The target was a bacterial GIY-YIG domain-containing protein.

Target sequence (residues written without a prefix): MAFYVYIMTNKPRGTLYCGQTDDINRRAWEHRNRLIKGFTYKYNCQMLVWYAGFDTREAAIDRERQIKNWTRAWKIDLVEKTNPEWRDLATALI

Starting antibody Fv (heavy chain H: and light chain L:, each numbered sequentially): VH: QVQLQQSGPRLVRPSQTLSLTCAISGDSVSSRKYEWSWIRQSPSRGLEWLGRTLLTSTWRNYYAVSVKSRITVNPDTSRNQFTLQLNSVTPEDTALYYCAREYDDDDVIGIFDYWGQGTLVTVSS VL: QSALTQPASVSGSPGQSITISCTGTSSDIGGYGYVSWYQQHPDKAPKVLLYDVSKRPSGVSSRFSGSKSGNTASLTISGLQAEDQADYHCSSDDSNNETVFGGGTKLTVL

Predicted structure:
Amino acid sequence: MAFYVYIMTNKPRGTLYCGQTDDINRRAWEHRNRLIKGFTYKYNCQMLVWYAGFDTREAAIDRERQIKNWTRAWKIDLVEKTNPEWRDLATALI
Amino acid sequence: QVQLQQSGPRLVRPSQTLSLTCAISGDSVSSRKYEWSWIRQSPSRGLEWLGRTLLTSTWRNYYAVSVKSRITVNPDTSRNQFTLQLNSVTPEDTALYYCAREYDDDDVIGIFDYWGQGTLVTVSS
Amino acid sequence: QSALTQPASVSGSPGQSITISCTGTSSDIGGYGYVSWYQQHPDKAPKVLLYDVSKRPSGVSSRFSGSKSGNTASLTISGLQAEDQADYHCSSDDSNNETVFGGGTKLTVL
């Protein structure tokens, strides 16, 4: 899978940021080290708590748009289905 | 127009259970956009958040550590209301109790935009 | 004791500006930036005045402004008016997702 959709947060059930990337390891590292100005920098979202891989950019973009339009409750459900402890998944990537 | 209407007894004996009800009009307790909280106010402690209920895939409850062992907040979708039960009360639980609607979004957390009228509950012998 | 520290009282004259502070820790205001302010007149429920540090709901005067630096948030009321006499409460969410309030500040307009 070459494309990813992901969710960053600052704490369990905190501020949620949904993004898309073709390099999940690099992007998670950049957010964790506060190297990207914008939303995640403003709210200190340093934890990768959910991601999914896609074979095409179009599929990833479509999923990202869908998730961004969800209510906060639906995003929390999505995260907790696979990550109920809200662990930083970036520590397991490399 | 969203309105929160409180009801319940105003005098409770020590060791008993304090029970309050918050009836909602103009919105739904099962809305996935809002959370439903109980907050109390006393001269010595000011405003204290007690707990909240919210609907995701299931109903979820979160309680303040100070009352976690004694508190229950229950939604009732059929009556469009939510309740507070606080067990084993002492005179320190004497306070003005409010229910409130909590608006949360990805980048906006912890706004209590509608409040009930308040219920002064006295705990004494 | 309140998780957030506010002065017990402040006072000012009509037309002046006043500032109310709200100090927390890196586990609330400093770490997450969720700051709201509530105005409470006697015998009334609190009413949201500011949220997300500095945002005003529809219908709230631009005389009310908010800021944050480190662990301290500030509410500033410019052009003070008699109806501004009230209690003011700050709030935040902490690392445990508990809502925490300041002890409240009584504003007297002289």

All structures and binding outcomes here were computed, and none was measured.

## Candidate 1

H:L55->Y, H:D105->N, H:I109->F and H:G110->P were made together. H:I109 had packed against G14 and R72, H:L55 had grazed A73, H:D105 had grazed R72, and H:G110 had lacked stable contacts. The candidate was predicted to bind worse than the starting design, which remained the reference (the best so far). H:F109 held no steady contact, suggesting that the ring or the neighboring proline fitted the loop poorly.

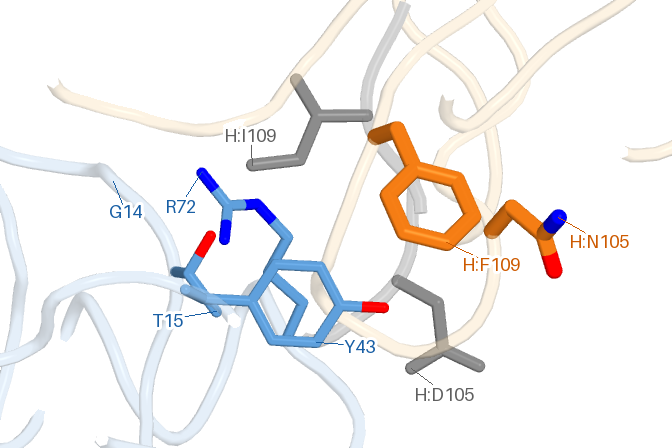
H:I109->F and H:D105->N with G14, T15, Y43 and R72; old side chains are gray, new ones orange and target residues blue. These views use one predicted model apiece and draw its polar contacts as dashes; some don't hold up in repeat predictions, and the text doesn't count them.

## Candidate 2

H:T56->Y replaced a CDR-H2 threonine that touched A73 and hydrogen-bonded to D77, while H:D104->S replaced an aspartate grazing R72. Predicted to bind better, this became the reference. The tyrosine gave up the hydrogen bond but lay across R13, A73 and I76. Broader packing against the target helix probably helped, although the mutations were not separated.

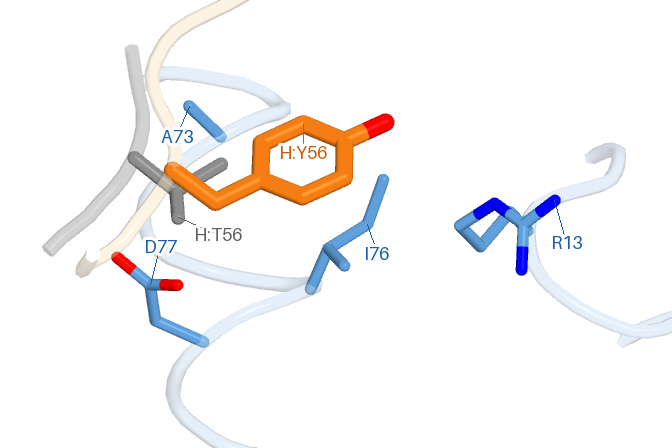
H:T56->Y with R13, A73, I76 and D77.

## Candidate 3

H:K33->R, H:L55->R and H:T58->R introduced arginines where only H:L55 had brushed the target, at A73. The candidate was predicted to bind about as well as the reference and was not kept. H:R33 reached T71 while H:Y56 lost R13, changes that may have offset each other.

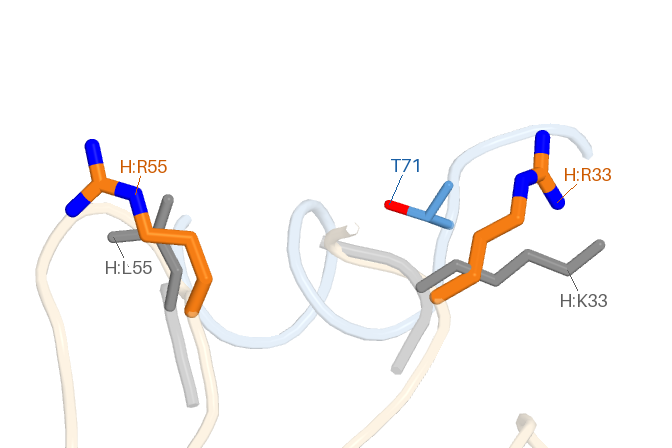
H:K33->R and H:L55->R with T71.

## Candidate 4

H:R60->S replaced the salt-bridge partner of E80, and L:Y32->M a CDR-L1 ring resting on N10 and K11. The pair was predicted to bind far worse. No reliable pose emerged, so the loss of the charge, the ring or both could only be suspected as the cause.

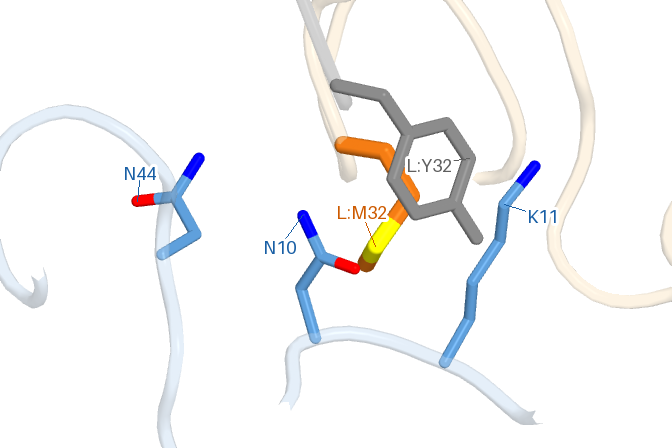
L:Y32->M with N10, K11 and N44.

## Candidate 5

H:R32->L and H:D106->S removed charges paired with D77 and K75, respectively; H:D106 had also contacted L16. This candidate was predicted to bind worse. The leucine merely grazed W74, while the serine touched and hydrogen-bonded to K75. Neutral contacts were probably poor substitutes for salt bridges to this helix.

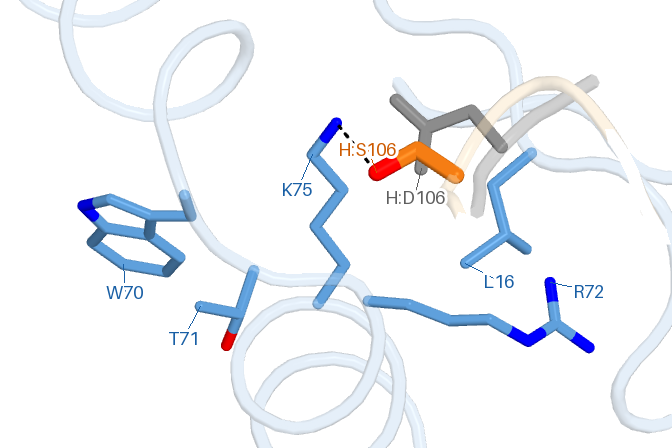
H:D106->S with L16, R72 and K75.

## Candidate 6

The mutations were H:R32->K, H:Y56->A, H:S104->A and L:N97->P. H:R32 had paired with D77, H:Y56 had covered R13, A73 and I76, H:S104 had grazed R72, and L:N97 had hydrogen-bonded to K11 and the P12 backbone. The result was predicted to bind worse. The lysine missed D77, H:A56 settled against A73, W74 and D77, and the proline traded hydrogen bonds for contact with R13. Any of these could have contributed.

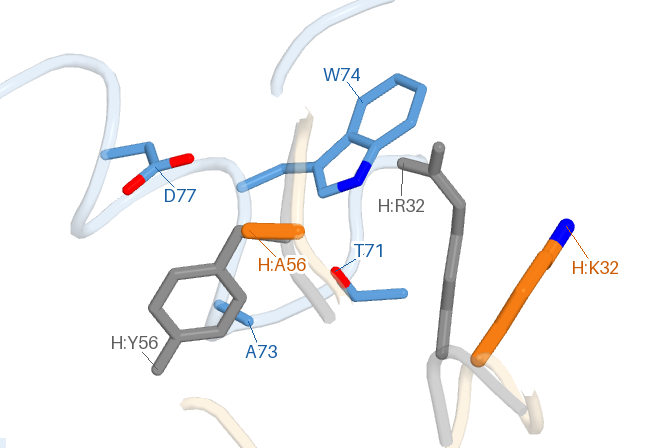
H:Y56->A and H:R32->K with T71, A73, W74 and D77, the old binder laid onto the new pose.

## Candidate 7

The reversion H:Y56->T removed the ring from R13, A73 and I76, alongside H:T58->K, L:D93->E and L:N97->D. H:T58 had lacked stable contacts, L:D93 had paired with K11, and L:N97 had bonded to K11 and P12. Together they were predicted to bind worse. L:D97 formed salt bridges with K11 and R13, but L:E93 only grazed K11. The new charge pairs perhaps could not offset threonine's smaller footprint.

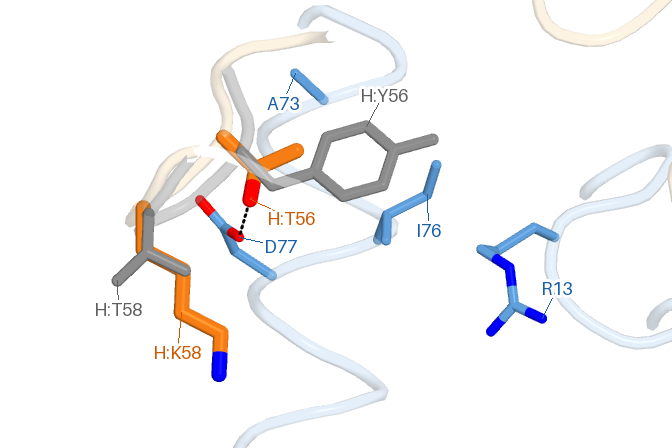
H:Y56->T and H:T58->K with R13, A73, I76 and D77.

## Candidate 8

H:I109->M changed a residue now only brushing G14 and R72, and L:Y32->R replaced the ring on N10 and K11. The candidate was predicted to bind far worse, and its pose was uncertain. K11 might have repelled the arginine, but losing the ring would also fit candidate 4. Neither candidate changed L:Y32 alone.

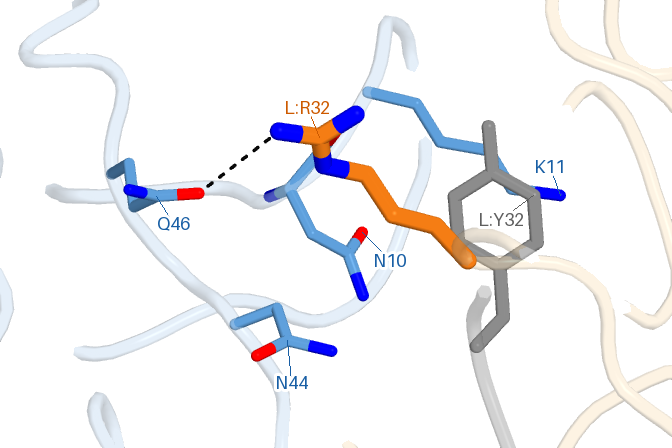
L:Y32->R with N10, K11, N44 and Q46.

## Candidate 9

H:K33->R, L:G31->L and L:D93->E altered, respectively, a residue without steady contacts, one grazing N44 and one paired with K11. This combination was predicted to bind better and became the reference. H:R33 brushed T71, L:L31 brushed N44, and L:E93 preserved the salt bridge. Such similar contacts did not explain the gain.

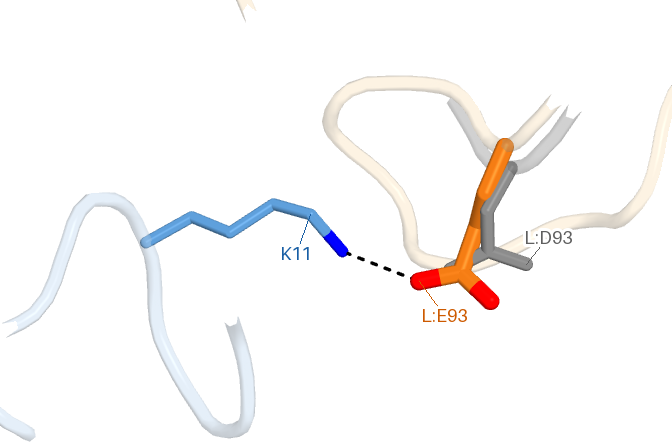
L:D93->E with K11.

## Candidate 10

H:Y56->K replaced the ring spanning R13, A73 and I76, and H:S104->Q a serine grazing R72. The pair was predicted to bind far worse. The lysine kept I76 and paired with E80 but lost R13 and A73, while the glutamine still grazed R72. This patch seemed to favor broad packing over another charge.

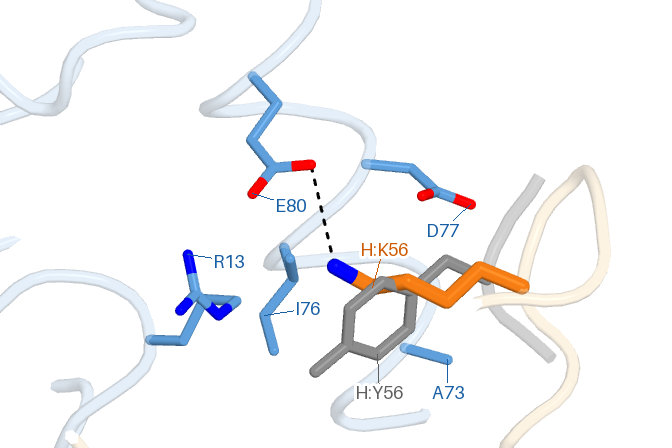
H:Y56->K with R13, A73, I76, D77 and E80.

## Candidate 11

H:R32->L, H:Y56->K and L:N97->E came together. The arginine had engaged W74 and D77, the tyrosine R13, A73 and I76, and the asparagine K11 and P12. Predicted to bind far worse, the candidate could not be placed reliably on the target. Disturbing several anchors at once was a plausible cause.

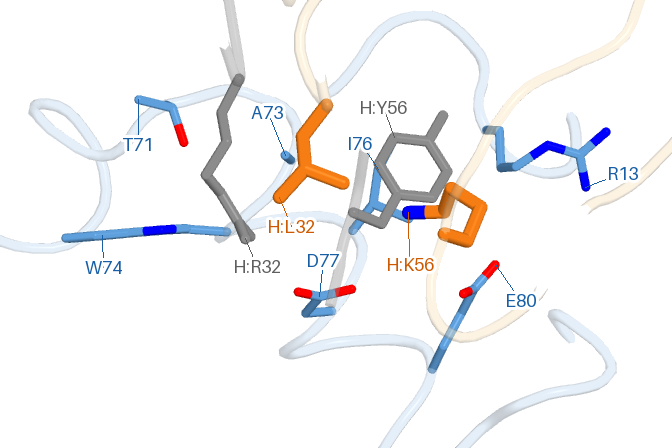
H:Y56->K and H:R32->L with R13, A73, W74, I76 and D77.

## Candidate 12

H:V108->T and L:T99->V changed CDR-H3 and CDR-L3 residues with no lasting target contact. Predicted binding was essentially unchanged, and the reference stayed. Neither new residue engaged the target, which probably explained why these similarly sized replacements mattered little.

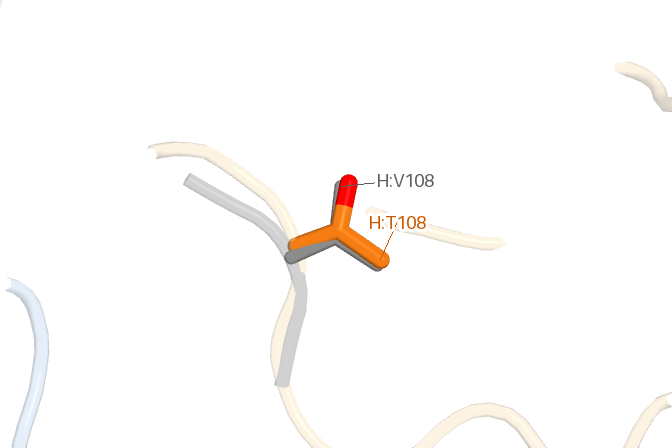
H:V108->T, with no target residue close enough to draw.

## Candidate 13

H:S57->Y replaced a serine whose backbone hydrogen-bonded to D77, and L:S95->A one that brushed K11. The candidate was predicted to bind worse. The tyrosine kept the backbone bond and added packing against D77, but H:R60 now lay near R13. Repulsion between these arginines may have outweighed the extra contact.

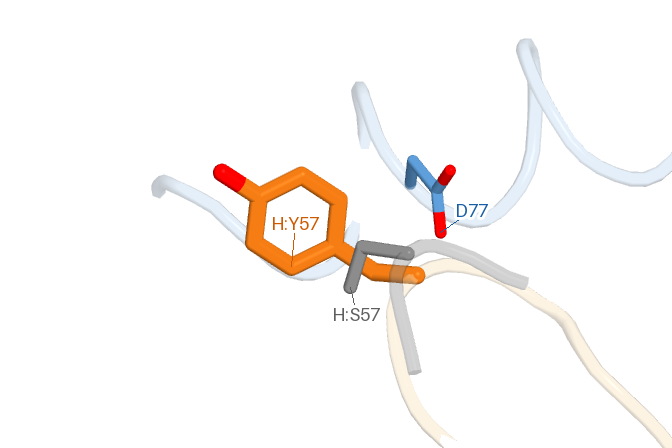
H:S57->Y with D77.

## Candidate 14

H:Y56->F removed the hydroxyl from the ring on R13, A73 and I76. H:D107->W replaced a residue against F39 and Y43, and H:I109->S one skimming G14, T15 and R72. This set was predicted to bind worse. Both aromatics kept their predecessors' contacts, whereas the serine made no stable ones. The contacts left the cause unclear.

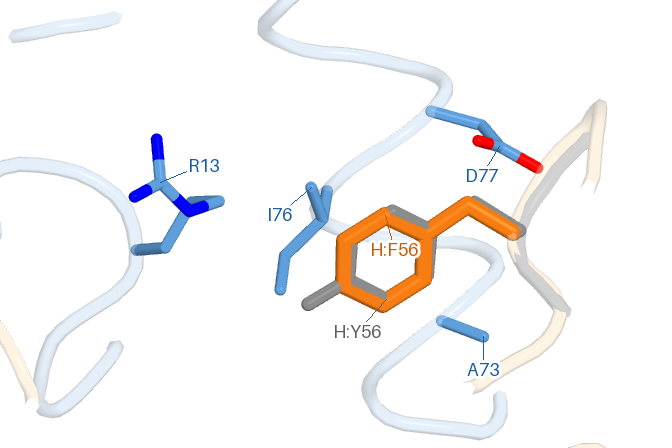
H:Y56->F with R13, A73, I76 and D77.

## Candidate 15

H:S31->N, H:V108->T, H:I111->T and L:T99->V all changed residues lacking steady target contacts. The candidate was predicted to bind better and became the reference. The new residues stayed off the target, but H:D106 gained a salt bridge with R72, packing against T15 and a hydrogen bond to the L16 backbone, while H:D107 lost its packing. Given candidate 12, H:S31->N or H:I111->T was probably needed, perhaps to reposition CDR-H3.

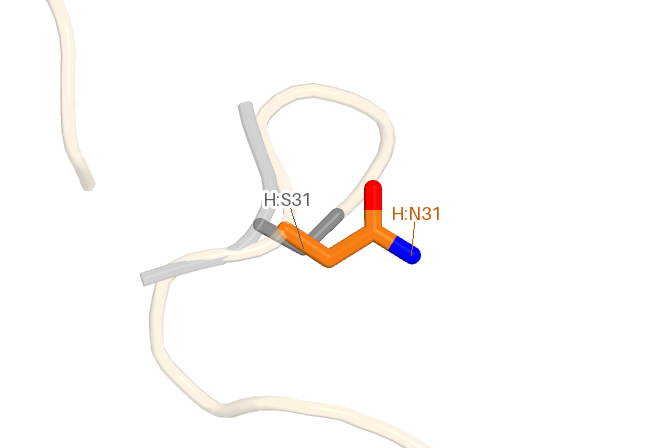
H:S31->N, with no target residue close enough to draw.

## Candidate 16

H:S104->E and H:D105->S changed neighbors that both grazed R72. They were predicted to bind worse. H:E104 formed a salt bridge with R72, but H:D106 lost its own, along with its packing on T15. The glutamate may have competed with a better-placed partner.

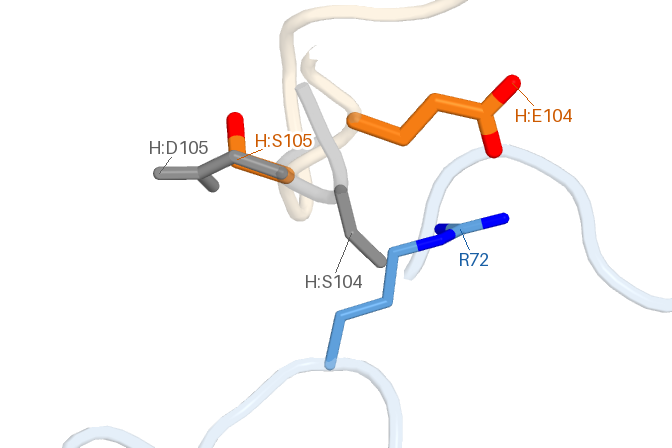
H:S104->E and H:D105->S with R72.

## The resulting design

Candidate 15 was the best overall and was predicted to bind far better than the start. It carried the mutations of candidates 2, 9 and 15.

Final sequence: VH: QVQLQQSGPRLVRPSQTLSLTCAISGDSVSNRRYEWSWIRQSPSRGLEWLGRTLLYSTWRNYYAVSVKSRITVNPDTSRNQFTLQLNSVTPEDTALYYCAREYSDDDTIGTFDYWGQGTLVTVSS VL: QSALTQPASVSGSPGQSITISCTGTSSDIGLYGYVSWYQQHPDKAPKVLLYDVSKRPSGVSSRFSGSKSGNTASLTISGLQAEDQADYHCSSEDSNNEVVFGGGTKLTVL

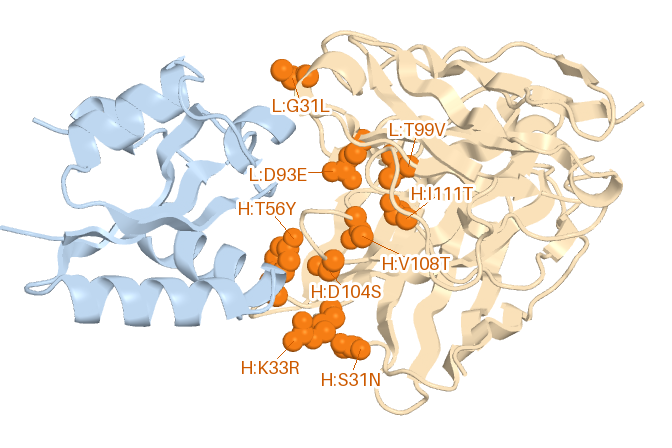
The final complex, with the target pale blue, the binder pale orange and side chains that differ from the start as orange spheres.

Along the target's R72 to E80 helix, the predictions favored tyrosine at H:56, covering A73, I76 and nearby R13, amid complementary charges: arginines at H:32 and H:60 for D77 and E80, and aspartate at H:106 for R72 and K75. On the N10 to T15 loop, they favored tyrosines at L:32, L:34 and H:62, an acid at L:93 for K11, and a hydrogen-bonding asparagine at L:97.

They disfavored candidates that put small residues or lysine at H:56, replaced L:Y32 or H:I109, or neutralized the charges facing the helix, although these mutations always came with others. New salt bridges did not improve predicted binding when established contacts were lost in exchange.